User: The target is the probable transcription termination protein NusA from Hadesarchaea archaeon.

Target sequence: MEGIKLGPEEIKFITLFESLTGSKIKDCLIEENGGITFVVEEKELGRCLGKGGRNVKRFRDLTGKSVHVVGYSSDLSQFVRNIFSPAEVAKVLLSGDGKTVTVEVKPGFKGMALGEGKRRLARARKLVGRFYGVKDIVVKTSAS

Starting nanobody: EVQLVESGGGLVQAGGSLRLSCVASGISIRNKILAWYRQPPGNERDWVATIFLDATFYADSVKGRFTVSRDNAKNTLYLQMNSLEPEDTATYYCWDHNHDIWGQGTLVTVSS

Computed backbone of the complex, before any changes:
């Protein structure tokens, strides 16, 4: 996986979360607000969250950090949809040079897709860049 | 039988230091998720610090002043508390996540 770098801080969070969940973690992103995003295999997502979100709650209780968990997919379009969930994505288009992803969201979902302070878009840029080598992501509203 | 026993609490002046100990019996602490909590008088129990392997995590209110550590040979978890403030006054508990077991607590009183 191109571009994934795990420093000492990320390894600490991964080590704890793997112990709590029994799931392998593919990536850990420490966000600007101090929150943690974990990437796991898509099929592991339920186990990672735990019943009623138990594992996420325990991680927060033990670290003081909020947690977001994203399912990895080897399909670019599906991975992008997973990152932008619950915003409804109509299309995912990769540029001819493979460096830009355009995400078309259904009308009314652009604000949700960007997230507060464009935080979800920033997360998407980092994760898709790390896993797919893409340089940029652009969010547009789908034409009606 | 798994037991955790805290000690090292007491009365200390603001700006002072204390080291709390939590001795485990019936288990090894080596690969356990262990935490310190504190309960200020009349308040809920608050998270203070967590240790797992070499990873340590701290509540913002104690970061830079408190250090959690362990001594596997002595089967003991420690909390070094420096630059103590009156708001640090509480009963301090150690907790073993793996067994969901609490110690009896040790009282720390910080006077101004």
């Amino acid at each position: 996986m191109e571009g994934i770098k795990l420093g000492p801080e990320e390894i600490k969070f991964i080590t704890l979360f793997e112990s709590l969940t029994g799931s392998k973690i593919k990536d850990c992103l420490i966000e600007e607000n101090g929150g943690i995003t974990f990437v796991v295999e898509e099929k592991e997502l339920g186990r990672c969250l735990g019943k009623g979100g138990r594992n996420v709650k325990r991680f927060r209780d033990l670290t003081g950090k909020s947690v977001h968990v994203v399912g990895y997919s080897s399909d670019l379009s599906q991975f992008v949809r997973n990152i932008f969930s619950p915003a409804e994505v109509a299309k995912v288009l990769l540029s001819g040079d493979g460096k830009t992803v355009t995400v078309e969201v259904k009308p009314g979902f652009k604000g949700m897709a960007l997230g507060e302070g464009k935080r979800r878009l920033a997360r998407a840029r980092k994760l898709v860049g790390r896993f797919y080598g893409v340089k940029d992501i652009v969010v547009k509203t789908s034409a009606s | 039988e798994v037991q955790l026993v805290e000690s090292g609490g007491g009365l200390v002046q603001a700006g002072g230091s204390l080291r709390l100990s939590c001795v485990a019996s019936g288990i090894s602490i080596r690969n356990k998720i262990l935490a310190w909590y504190r309960q200020p008088p009349g308040n809920e129990r608050d998270w203070v610090a967590t240790i797992f392997l070499d990873a340590t995590f701290y509540a913002d209110s104690v970061k830079g002043r408190f250090t959690v550590s362990r001594d596997n040979a002595k089967n003991t978890l420690y909390l070094q508390m420096n630059s103590l403030e009156p708001e640090d006054t509480a009963t301090y508990y150690c907790w073993d996540h793996n067994h969901d077991i609490w110690g009896q607590g040790t009282l720390v009183t910080v006077s101004s």

All structures and effects on binding here are model predictions, with nothing measured.

The first trial makes L53→A and F57→M in the binder's CDR2, numbering sequentially along each chain. What happens?

Expert: Binder L53 only grazes target T15, while F57 lies against target K12, F13, L16 and T63. With both replaced, computed binding goes down sharply, and the model finds no reliable placement for the binder. Losing the broad aromatic surface of F57 is the likelier cause, but this trial cannot separate the two substitutions.

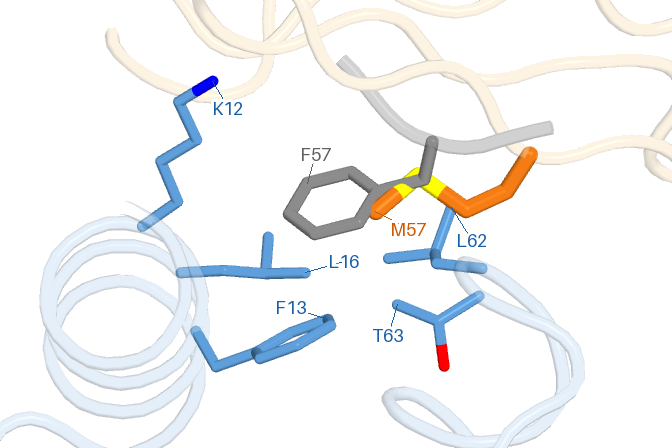
F57→M beside target K12, F13, L16, L62 and T63, with the old side chain gray, the new one orange and target residues blue. In every panel, a dashed line is a polar contact in that particular model; the text goes by what most predictions agree on, which may be fewer bonds.

User: What about F52→Y, also in CDR2?

Expert: The binder's F52 rests on T15, L16 and S19 of a target helix. The variant ranks far worse than the starting design, and its position on the target becomes uncertain. Tyrosine adds only a hydroxyl, and the contacts do not explain so large an effect.

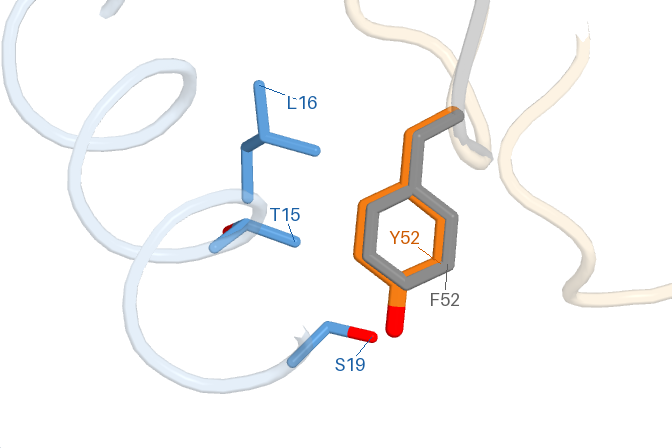
F52→Y laid onto the earlier design's pose, with target T15, L16 and S19.

User: How does H97→A in CDR3 fare?

Expert: Binder H97 touches target L20 and R58. With alanine the modelled interface improves, making this the best design so far. A97 contacts target L62, and its backbone forms a hydrogen bond to R58. A smaller side chain may let the loop settle against this helix, bringing its main chain within bonding distance.

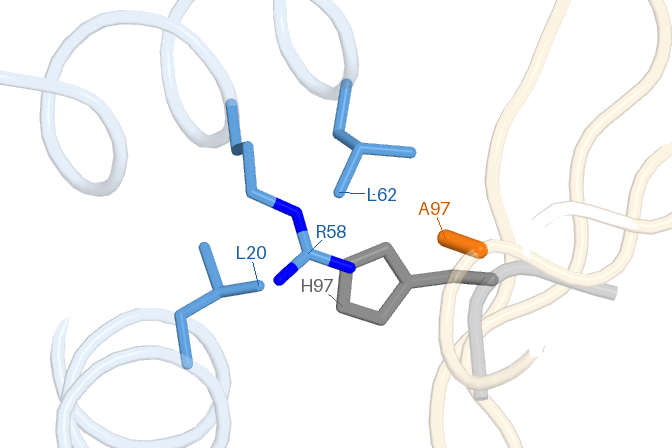
H97→A with target L20, R58 and L62.

User: With A97 carried forward, what does F52→Y do?

Expert: Binder F52 still sits against target T15, L16 and S19. This time computed binding is about unchanged, so phenylalanine stays. Tyrosine keeps those contacts and adds a hydrogen bond to S19, which may only repay the cost of taking its hydroxyl out of water. The contrast with the earlier attempt suggests that tolerance for tyrosine depends on the rest of the binder, here position 97.

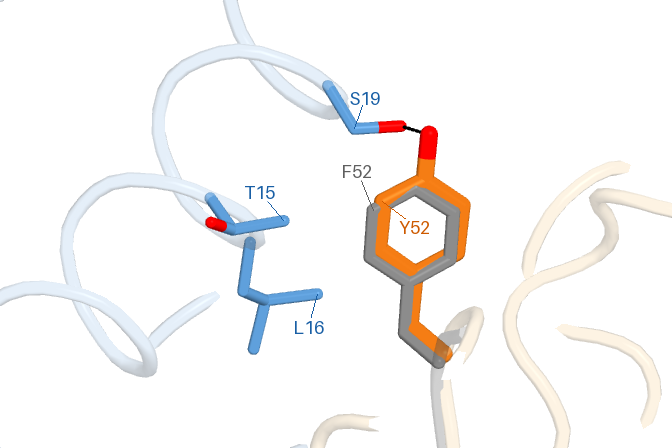
F52→Y with target T15, L16 and S19.

User: And F57→S?

Expert: The ring of binder F57 spans target K12, F13, L16 and T63. Serine is strongly disfavored by the calculation, and no convincing complex emerges. A short, polar side chain probably cannot cover this largely nonpolar patch. Because the substitution comes alone, it ties the loss directly to position 57.

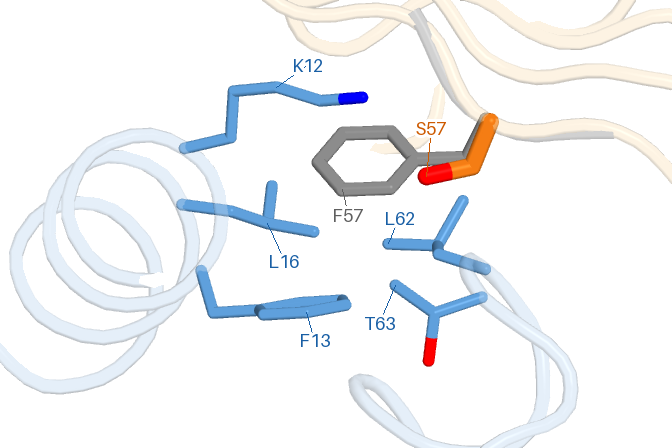
F57→S laid onto the earlier design's pose, with target K12, F13, L16, L62 and T63.

User: What does I33→E do in CDR1?

Expert: Binder I33 nestles among the target's L16, L20 and L62. The glutamate variant is predicted to bind far more weakly than the best design so far, with no dependable binding orientation. Burying a negative charge among leucines is likely to be costly, since their side chains cannot replace the water it loses.

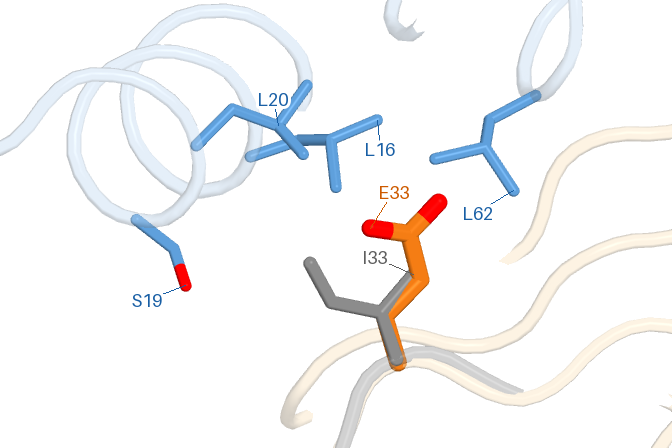
I33→E superposed on the earlier design's pose, with target L16, S19, L20 and L62.

User: How about I33→L?

Expert: This replaces the same isoleucine against target L16, L20 and L62. It ranks far worse, and the model cannot place the binder with confidence. Leucine matches isoleucine in size and is similarly hydrophobic, but it branches one carbon farther from the backbone. That suggests the position depends on shape as well as on nonpolar character.

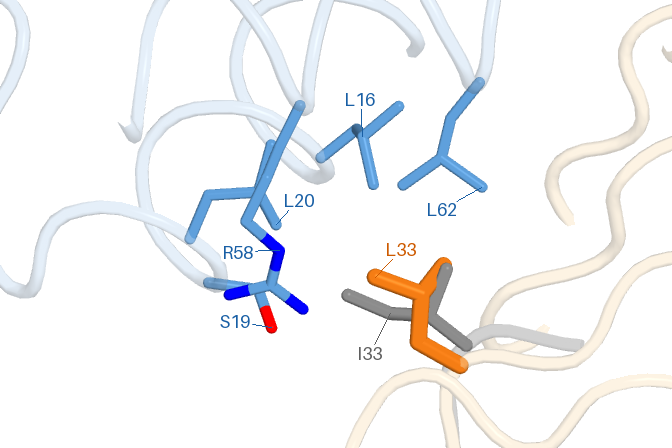
I33→L with target L16, S19, L20, R58 and L62.

User: What if I33→W and F57→D come together?

Expert: Binder I33 meets the target's leucine cluster, and F57 covers the neighboring patch of K12, F13, L16 and T63. Computed binding drops steeply, leaving no well-defined complex. Tryptophan may be too bulky for the cluster, while aspartate puts a charge where a ring lay. Either could be enough, and their shares are unknown.

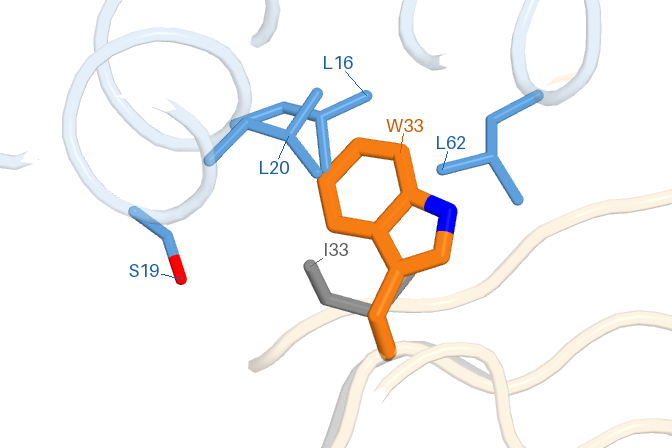
I33→W laid onto the earlier design's pose, with target L16, S19, L20 and L62.

User: What is the effect of T56→V in CDR2?

Expert: Binder T56 forms a hydrogen bond to target K12 through its backbone. The variant ranks about level with the best design so far and is not kept. Valine makes the same bond, as one might expect when the main chain does the work and the two side chains are similar in shape.

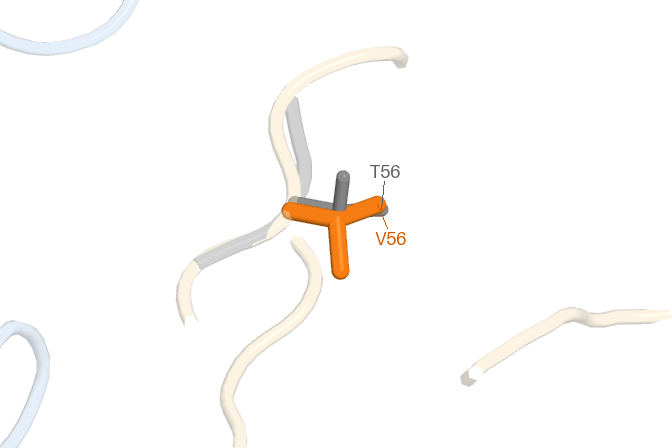
T56→V, with no target residue near enough to be drawn.

User: And F52→L?

Expert: Binder F52 contacts target T15, L16 and S19. With leucine, computed binding holds roughly steady, and phenylalanine is retained. L52 still touches T15 and L16 but no longer reaches S19. Nonpolar contact with the first two seems sufficient here, even without an aromatic ring.

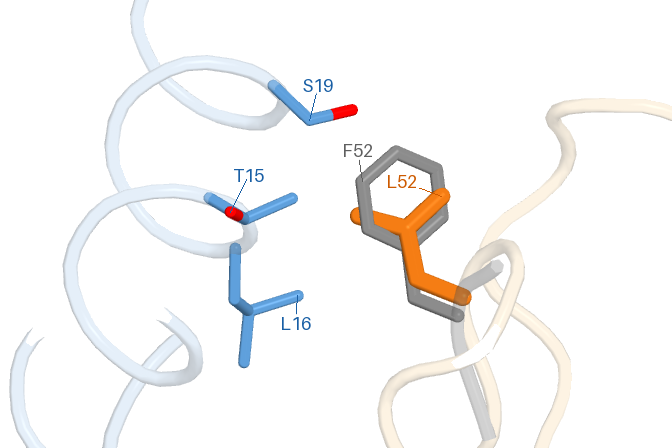
F52→L with target T15, L16 and S19.

User: What comes of pairing F52→Y with A55→L?

Expert: Binder F52 lies on target T15, L16 and S19, and its CDR2 neighbor A55 touches only K12. The pair is predicted to bind more tightly, so both join A97 in the best design so far. Y52 keeps the ring's contacts and forms a hydrogen bond to S19, while L55 reaches T15 as well as K12. Elsewhere, binder W95 gains contact with target D61.

Since tyrosine alone made little difference in this background, the gain points to L55, perhaps because it covers more of the helix. Whether it needs Y52 alongside is untested.

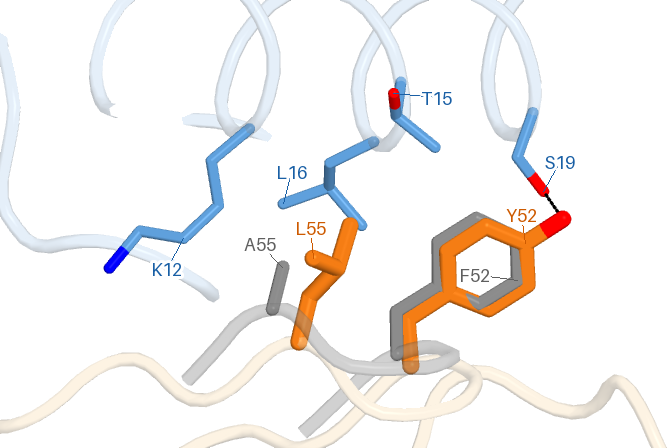
F52→Y and A55→L with target K12, T15, L16 and S19.

User: From that design, what does T50→L do?

Expert: Binder T50, in CDR2, sits against target L62 and forms a hydrogen bond to its backbone. The calculation strongly disfavors leucine and yields no trustworthy bound arrangement. Leucine has no hydroxyl to offer and takes more room, so a lost bond, crowding or both could be responsible.

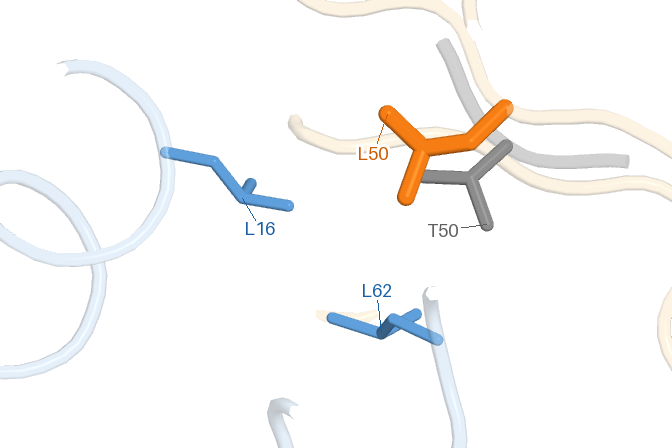
T50→L with target L16 and L62.

User: What about L55→P?

Expert: Binder L55 leans on target K12 and T15. With proline the modelled interface deteriorates greatly. P55 keeps only the K12 contact, and binder W95 loses touch with target D61. Proline has less reach and restricts the backbone, so it may also distort CDR2 and shift how the binder sits.

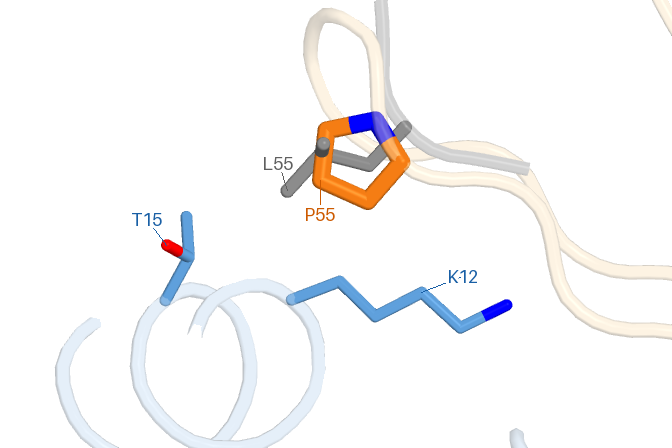
L55→P with target K12 and T15.

User: How does A97→H, restoring the starting residue, turn out?

Expert: Binder A97 touches target L62 and bonds to R58 through its backbone. The reversion ranks worse, so alanine stays. Histidine contacts target L20, R58 and L62, and binder D100 gains a salt bridge to R58, but the backbone bond disappears, as does the contact between binder W95 and target D61. The fit that alanine allows appears to be worth more than the added interactions.

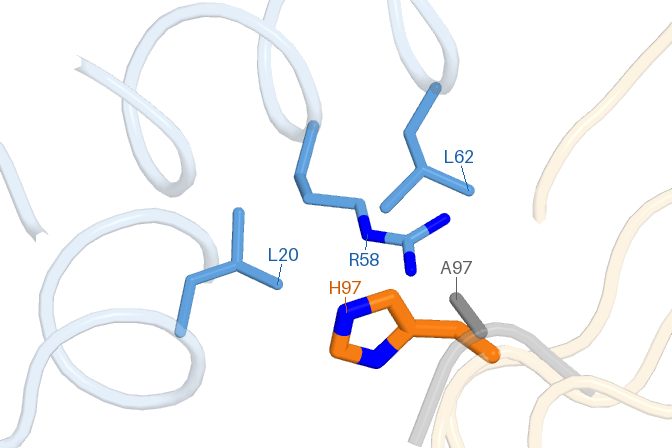
A97→H with target L20, R58 and L62.

User: What happens with S28→D in CDR1?

Expert: Binder S28 has no consistent contact with the target. Computed binding scarcely moves, and the substitution is not carried forward. Aspartate makes no lasting contact either, which is probably why its charge is tolerated.

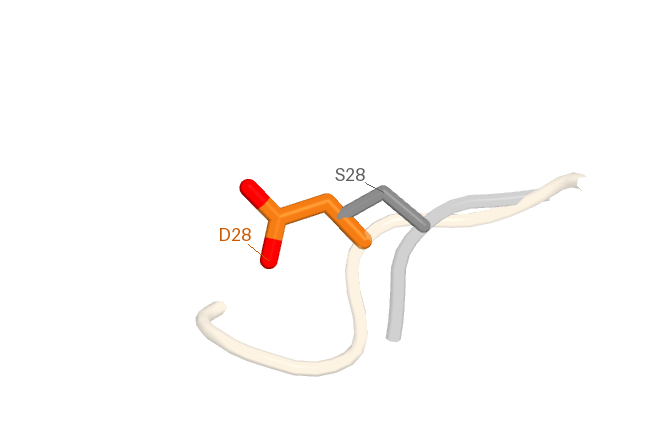
S28→D, with no target residue close enough to show.

User: And R30→S with K32→D?

Expert: Neither of these binder CDR1 residues engages the target persistently. The variant is predicted to bind much more weakly than the best design so far. The new residues make no stable contacts either, so contacts do not explain the result. Removing two positive charges and adding a negative one might alter the loop's shape or longer-range electrostatics, but neither substitution is tested alone.

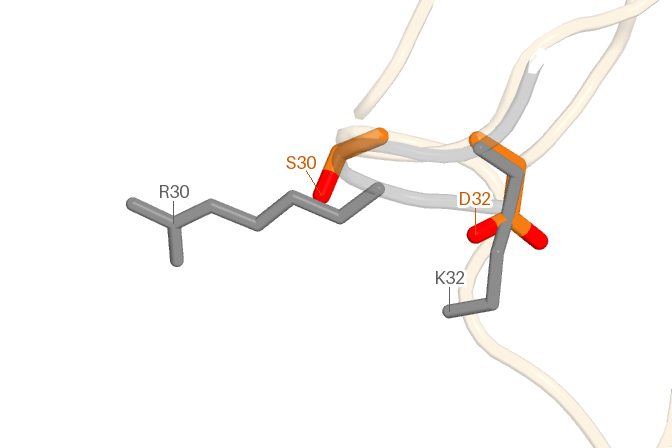
R30→S and K32→D, with no target residue near enough to appear.

User: Which design is best overall?

Expert: It carries F52→Y, A55→L and H97→A. It ranks far better than the start, and its predicted interface is moderately confident.

Final sequence: EVQLVESGGGLVQAGGSLRLSCVASGISIRNKILAWYRQPPGNERDWVATIYLDLTFYADSVKGRFTVSRDNAKNTLYLQMNSLEPEDTATYYCWDANHDIWGQGTLVTVSS

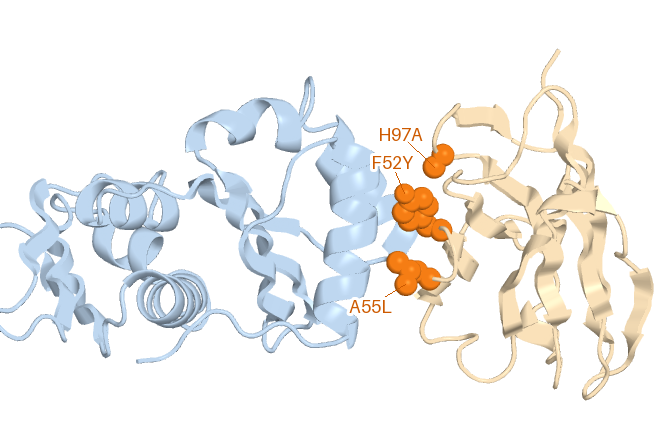
The whole final complex, with the target pale blue, the binder pale orange and side chains that differ from the start as orange spheres.

User: What does this target want from a binder?

Expert: The predictions favor closely fitted nonpolar cover over a mostly helical surface around target L16, L20 and L62. On the binder, that means isoleucine at 33 against those leucines and phenylalanine at 57 across K12, F13, L16 and T63. Binder W47 and W95 also contact target L62, while Y37, W47 and T50 form hydrogen bonds to the target backbone at D61 or L62. Of these supporting residues only T50 is varied, and small, polar threonine is preferred to leucine.

The predicted gains come with a small alanine at binder position 97, whose backbone reaches target R58, and leucine at 55 alongside Y52. With A97 present, position 52 accepts phenylalanine, tyrosine or leucine, and valine at 56 or aspartate at 28 makes little difference.

The calculation favors avoiding charge or altered branching at 33, a small polar residue at 57, proline at 55 and histidine at 97. It also argues against changing R30 and K32 together toward negative charge, even though neither steadily touches the target.